The target was a DUF3135 domain-containing protein from Pseudomonadota, possibly just one domain of it. Its binding site was a helical surface where a few hydrophobic side chains lay among many charged and polar ones.

Target sequence: MAIHNLERLRQTLQELPRRQIALDAFCQTWRQQETLLNQLPPRYRQVMEDLLRRLETGSQFSEESCSYSQHELLDNLAVWLDKAHDAMQGHVG

Starting antibody Fv: VH: EVQLVQSGAEVKKPGESLKISCKGSGYTSTSFTIGWVRQMPGKGLEWMGLILSAGLYTEYSPSFQGQVTISADKSITTAYLQWSSLKASDTAMYYCARPGFRYGPVLESWGQGTLVTVSS VL: DIVMTQTPLSSPVTLGQPASISCRSSQSLVYSNGINRLSWLQQRPGQPPRLLIYEASNRFSGVPDRFSGSGAGTDFTLKISRVEAEDVGVYYCMQSYLVRLTFGGGTKVEIK

Co-folded model of the target and the binder:
């Protein structure tokens, strides 16, 4: 079920800061959710990909001048999941 | 540890603009995120919306969409709530609050409030 | 929107006696992970609200253990085991099942 995929994604948001999953594995897990993403309006994929790219870029450069911190990006992904959950429950705006 | 300090009380006339602020401190490794709550005189609490990561994501409650603007300046850890043209019905106490994001917004810290009075 | 209904509207209590506040939601607040997305807030006279309880039953940091939350689904209860003078104020339930938050109408606890 797509909702079970949302909960796995939510778990990864806790695992990444605790170093229980590597960043590349984290991003791969999120990008592999094709069943979920195909059930959502296209803008969900666009926002998710933007957030993941920012997360990957921050890891590579370690400079604060041009990007958001990891915890900020993870909080945005948490809101993305909450919005996706609302959409899957029929609370489409 | 996170503390939110709001700008002082405002007395305004209908049609005037206003921008009130909420400055956070004690952010060490957490997101700069602020939600806004209205409390009309003698009434309960109303969710207005939030700004996450200084504008990377902004969400408005439908009754406030287009009525106010929520913004932020990350460099000074300050969020803003602004009106382009105040109405008497905007008279209220306005709180900022910091949501936690464990399982949805949990309003962990609150500012002291900004009383806005709009009268002719 | 999820409608949150609180009862009673006012709860006058004798010092040292218990108080019980009910909150009902128009739909289940049980999230897909089994967690109830329900919080309780306290607003003392002249003060901003503060978080007491999150996830229906977890006390927030610094909240005395005389406060307890219970319930699930659509029916939730906040209990104060022995009301103290500092507990006077208005109590609100709040749902975070949806990103668009909604609050109950409030319950005023006062000393009689």

Every structure and binding outcome here was computed, with nothing measured. Numbering runs sequentially along each chain; antibody residues carry a VH or VL label, and the rest belong to the target.

At the start, VH Leu52 and VH Leu56 rested against Val79 and Leu51, respectively. Salt bridges joined VH Glu59 to Lys83, VH Lys74 to Glu72 and VL Arg37 to Asp82.

The first candidate changed VH serine 31 to tyrosine in CDR-H1, leaving predicted binding essentially unchanged. The serine had touched Glu72 and hydrogen-bonded to Asp75, whereas the tyrosine lay against Leu73 and bonded to Arg54. It looked like an even trade, and the starting design remained the current lead.

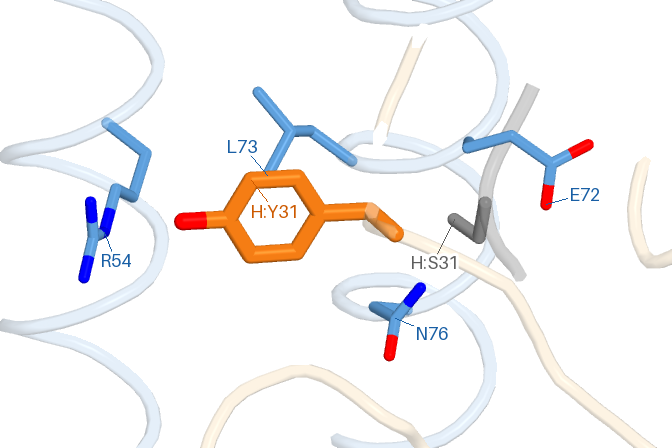
VH serine 31 (old, gray) to tyrosine (new, orange) beside target Arg54, Glu72, Leu73 and Asn76 (blue), with the old binder laid onto the new pose. Throughout, dashed lines are the polar contacts of just the one model drawn; the text counts only contacts that most of the models share.

Changing VH proline 105 to isoleucine in CDR-H3 improved predicted binding, and the change was kept. Both residues only grazed Asp82, so the contacts offered no explanation. Removing proline's backbone constraint may have let the loop settle better.

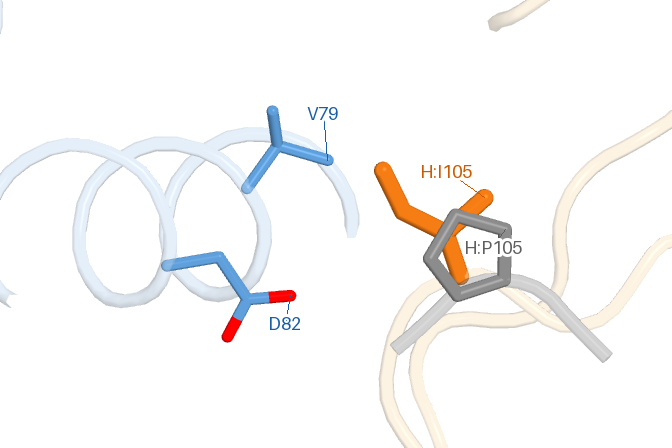
VH proline 105 to isoleucine, near Val79 and Asp82.

The next candidate combined VH serine 29 to alanine, VH serine 31 to asparagine and VL valine 99 to asparagine. Predicted binding was far weaker, and no reliable pose emerged. In CDR-L3, the valine had nestled against Asp82 and Lys83, with a backbone hydrogen bond to Asp86. A polar replacement may have spoiled that fit, though the CDR-H1 changes could share the blame.

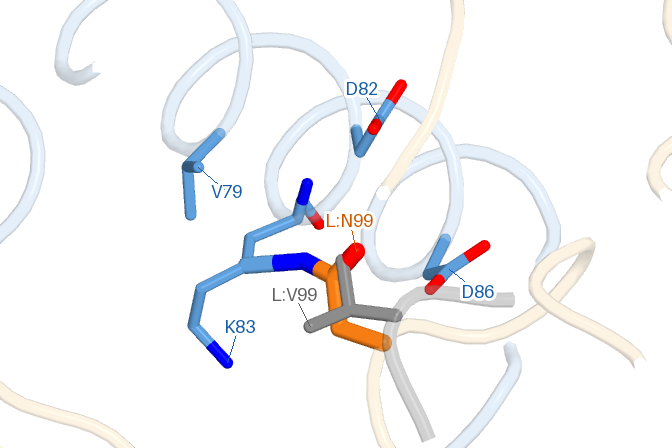
VL valine 99 to asparagine, with Val79, Asp82, Lys83 and Asp86.

Together, VH threonine 28 to serine, VH serine 29 to glycine and VH tyrosine 57 to tryptophan strengthened predicted binding, and this candidate became the current lead. In CDR-H2, the tyrosine had touched Val79 and hydrogen-bonded to Lys83; tryptophan's broader ring spread across Tyr44, Val47, Trp80 and Lys83, a largely hydrophobic patch. VH Ser28 gained contact with Tyr68 and hydrogen bonds to Glu72, while VH Gly29 made no lasting contact. Either new foothold could have helped.

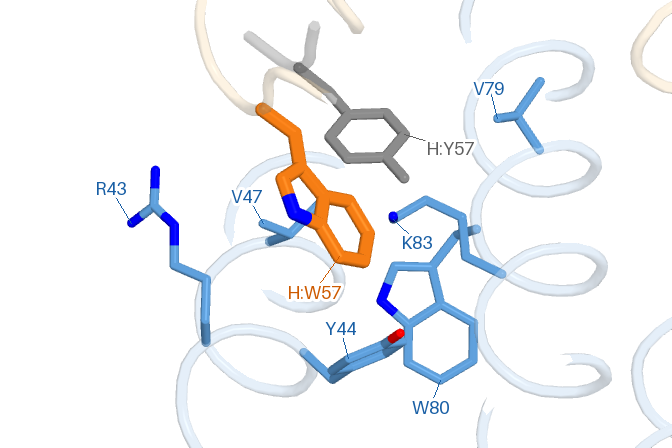
VH tyrosine 57 to tryptophan, among Tyr44, Val47, Val79, Trp80 and Lys83.

With VL arginine 37 to tyrosine and VL tyrosine 97 to proline, predicted binding fell sharply. The CDR-L1 arginine had paired with Asp82 and the CDR-L3 tyrosine had hydrogen-bonded to Gln89; without them, the antibody could not be placed confidently. Losing the salt bridge, stiffening a loop with proline, or both may have been responsible.

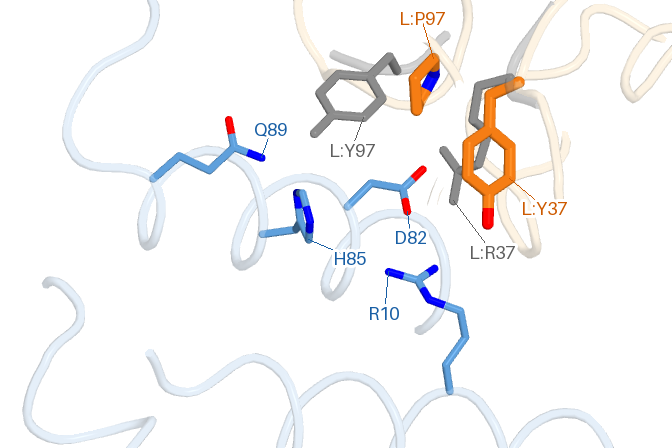
VL arginine 37 to tyrosine and VL tyrosine 97 to proline, laid onto the earlier pose beside Arg10, Asp82, His85 and Gln89.

Pairing VH phenylalanine 101 to tyrosine with VL valine 99 to histidine reduced predicted binding. The CDR-H3 tyrosine kept its hold on Asp75 and added His71 and Leu74. The histidine preserved the backbone bond to Asp86 but packed only against Lys83, where valine had also covered Asp82 and Asp86. That poorer fit may have outweighed the gains.

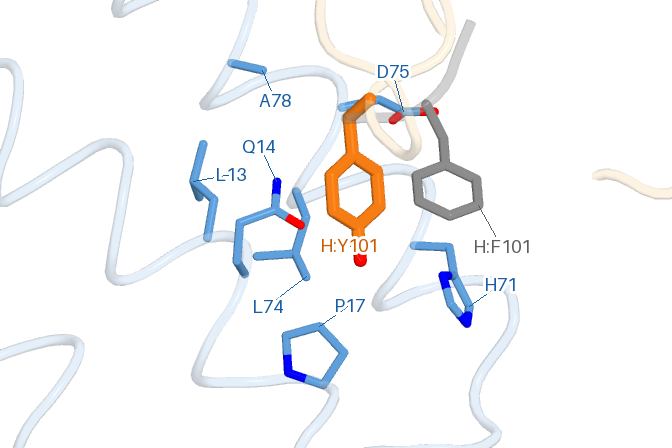
VH phenylalanine 101 to tyrosine, near His71, Leu74, Asp75 and Ala78.

Changing VH threonine 33 to tyrosine in CDR-H1 made predicted binding much weaker. Threonine's hydrogen bond to Asn76 gave way to bonds with Asp75 and the Glu72 backbone, and the antibody shifted on the target. The large ring probably could not fit the earlier arrangement.

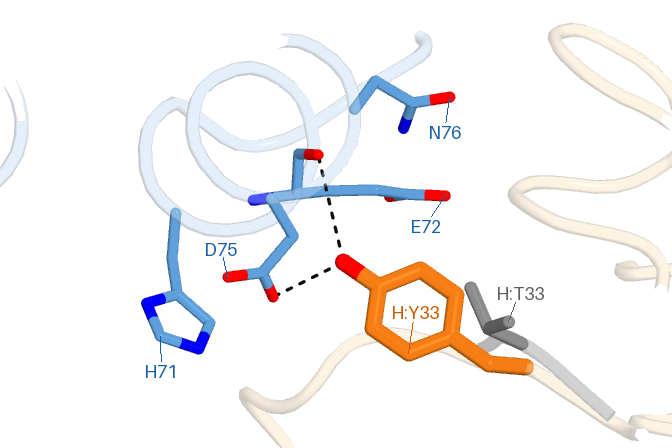
VH threonine 33 to tyrosine beside Glu72, Asp75 and Asn76, with the old binder laid onto the new pose.

After VH serine 28 to tyrosine and VL arginine 100 to leucine, predicted binding was about the same, so the current lead stayed. The tyrosine lost the Glu72 hydrogen bonds and merely brushed Tyr68, while the CDR-L3 leucine gave up faint contacts with Asp86 and Val92. The serine's bonds therefore seemed dispensable.

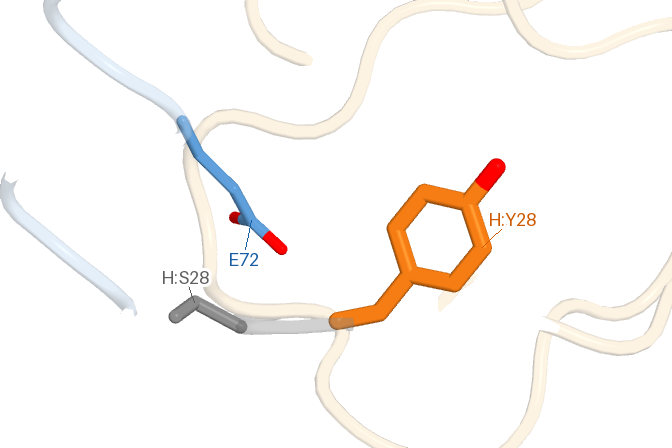
VH serine 28 to tyrosine near Glu72, with the old binder laid onto the new pose.

A candidate carrying VH tyrosine 27 to proline, VL tyrosine 31 to alanine and VL serine 32 to threonine had greatly reduced predicted binding. The proline touched Tyr68 instead of Glu72, and the threonine added contact with Ile3 and a hydrogen bond to Glu7. The likeliest culprit was the CDR-L1 alanine, which erased hydrogen bonds to Arg10, Asp82 and His85, along with ring packing against His85.

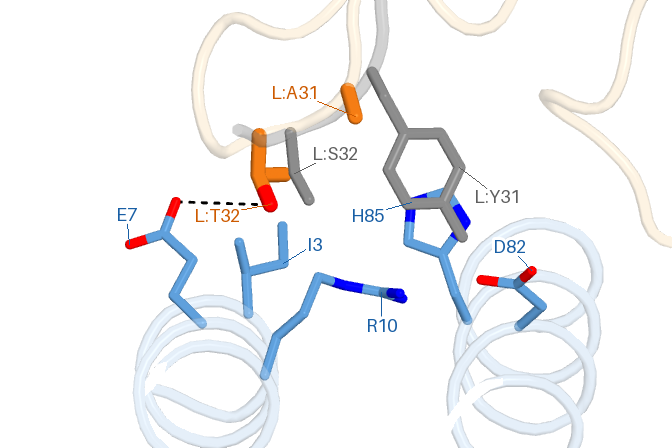
VL tyrosine 31 to alanine and VL serine 32 to threonine, with Ile3, Glu7, Arg10, Asp82 and His85.

On its own, VL tyrosine 97 to leucine weakened predicted binding considerably. Leucine could not make the hydrogen bond to Gln89 and only skimmed Asp86, and VL Tyr31 lost its bond to His85. The replaced tyrosine may thus have steadied the neighboring loop as well.

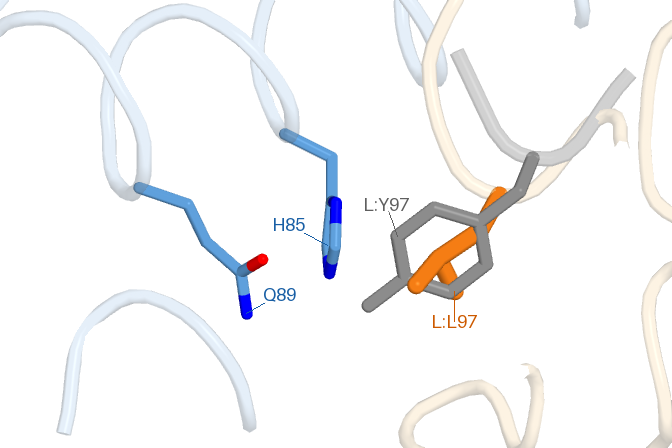
VL tyrosine 97 to leucine, beside His85 and Gln89.

Next came VH serine 53 to aspartate, VL serine 32 to lysine and VL leucine 98 to aspartate, which left predicted binding far weaker. VH Asp53 gained a salt bridge to Arg54, and VL Lys32 reached Ile3 as well as Glu7. However, VL Asp98 put a negative charge beside Asp86, and VL Tyr31 again lost its His85 bond. Repulsion plausibly contributed.

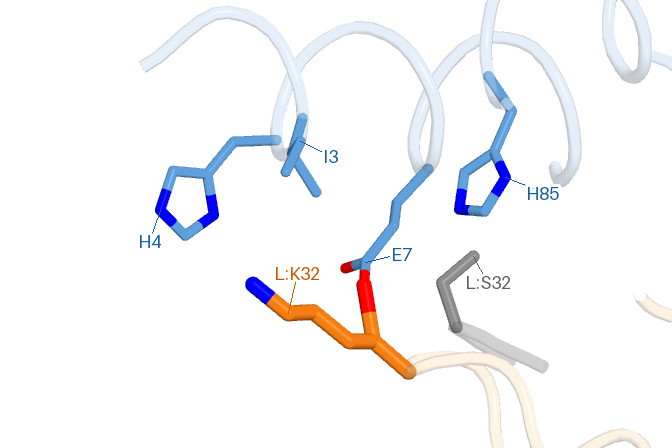
VL serine 32 to lysine, with Ile3, His4, Glu7 and His85.

Combining VH serine 28 to threonine with VL leucine 101 to tyrosine lowered predicted binding. Threonine kept the Tyr68 contact and the backbone bond to Glu72, but traded the other Glu72 bond for one to the Ser69 backbone. Neither residue at VL position 101 consistently touched the target, leaving the cause unclear.

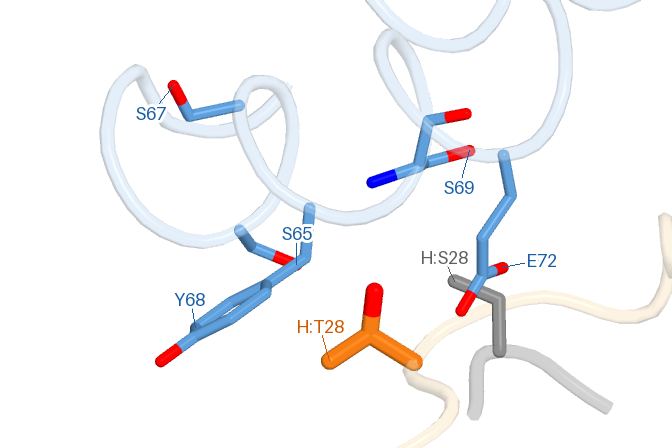
VH serine 28 to threonine, near Tyr68, Ser69 and Glu72.

With VH serine 28 to isoleucine and VH phenylalanine 101 to methionine, predicted binding was stronger, and both changes entered the current lead. Each position lost its hydrogen bonding, with isoleucine just brushing Tyr68 and Glu72, and methionine grazing Asp75. Nearby, though, VH Gly29 and VH Ser31 gained backbone bonds to Glu72, and VH Ser31 also bonded to Arg54. The benefit may have come from a better-seated CDR-H1.

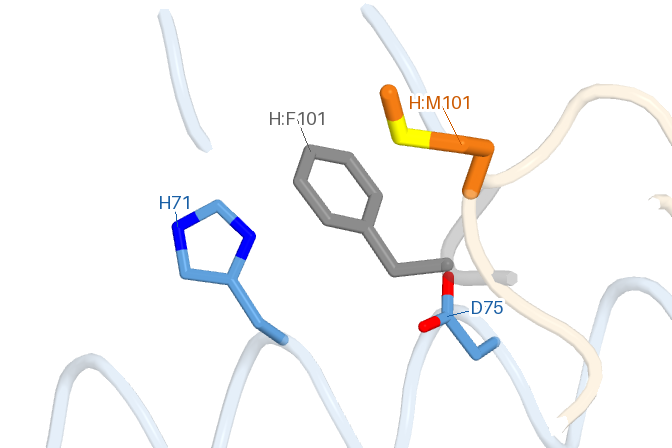
VH phenylalanine 101 to methionine, beside His71 and Asp75.

Changing VH leucine 50 to tryptophan in CDR-H2 reduced predicted binding. Neither residue made sustained contact with the target, but despite gains elsewhere, VH Ser53 lost its bonds to Arg54 and Asn76, and VH Ser31 its backbone bond to Glu72. The extra bulk presumably disturbed its neighbors.

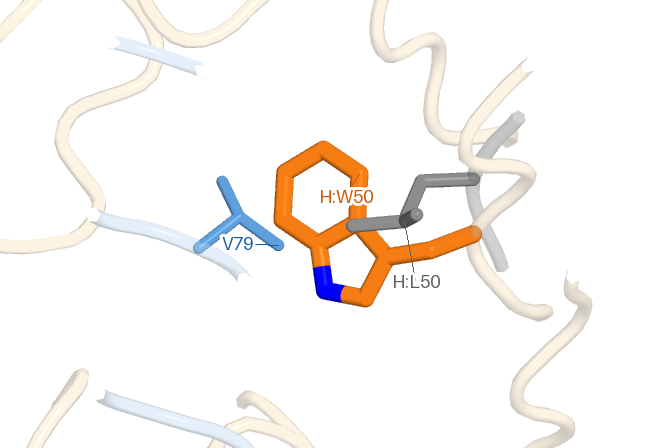
VH leucine 50 to tryptophan, near Val79.

VH isoleucine 28 to threonine together with VH tryptophan 57 to phenylalanine gave weaker predicted binding. Threonine hydrogen-bonded to Glu72, and phenylalanine kept tryptophan's partners while adding Arg43. Yet VH Ser31 lost its Glu72 backbone bond and Leu73 contact, and VH Ser53 its Arg54 bond. That loosened network or the smaller ring could have been the cause.

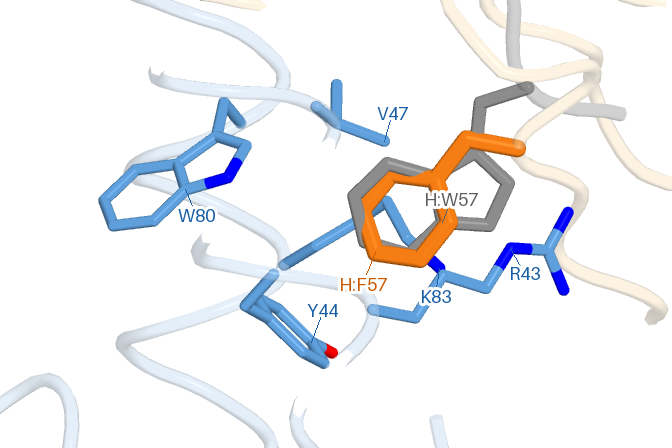
VH tryptophan 57 to phenylalanine, among Arg43, Tyr44, Val47, Trp80 and Lys83.

The best design overall carried five changes, all in VH: threonine 28 to isoleucine, serine 29 to glycine, tyrosine 57 to tryptophan, phenylalanine 101 to methionine and proline 105 to isoleucine. Its interface was confidently modeled, and its predicted binding was far stronger than at the start.

Final design: VH: EVQLVQSGAEVKKPGESLKISCKGSGYIGTSFTIGWVRQMPGKGLEWMGLILSAGLWTEYSPSFQGQVTISADKSITTAYLQWSSLKASDTAMYYCARPGMRYGIVLESWGQGTLVTVSS VL: DIVMTQTPLSSPVTLGQPASISCRSSQSLVYSNGINRLSWLQQRPGQPPRLLIYEASNRFSGVPDRFSGSGAGTDFTLKISRVEAEDVGVYYCMQSYLVRLTFGGGTKVEIK

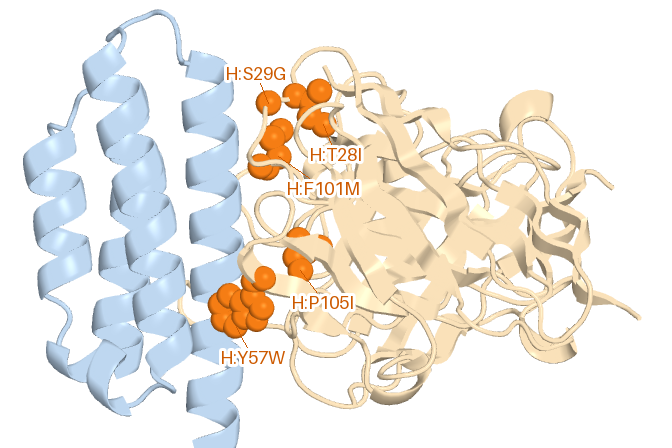
The final complex, with the target pale blue, the binder pale orange and the side chains that differ from the start as orange spheres.

Against this target, the predictions favored a hydrophobic center with well-placed polar groups around it. That meant a broad aromatic ring at VH position 57 against Tyr44, Val47 and Trp80, supported by VH Leu52 and VH Leu56. Small residues (VH Gly29, VH Ser31, VH Thr33 and VH Ser53) supplied hydrogen bonds to Arg54, Glu72 and Asn76, while VH Glu59, VH Arg98 and VL Arg37 matched the charges of Lys83, Glu72 and Asp82. Nonpolar side chains at VH positions 28, 101 and 105 were favored despite little direct contact, the first two only as a pair.

In VL, the predictions favored keeping tyrosines at positions 31 and 97 and a compact valine at 99. They argued against bulky rings at VH positions 33 and 50 and, less certainly, against negative charge beside Asp86. New contacts often failed to improve predicted binding when established ones were lost in the exchange.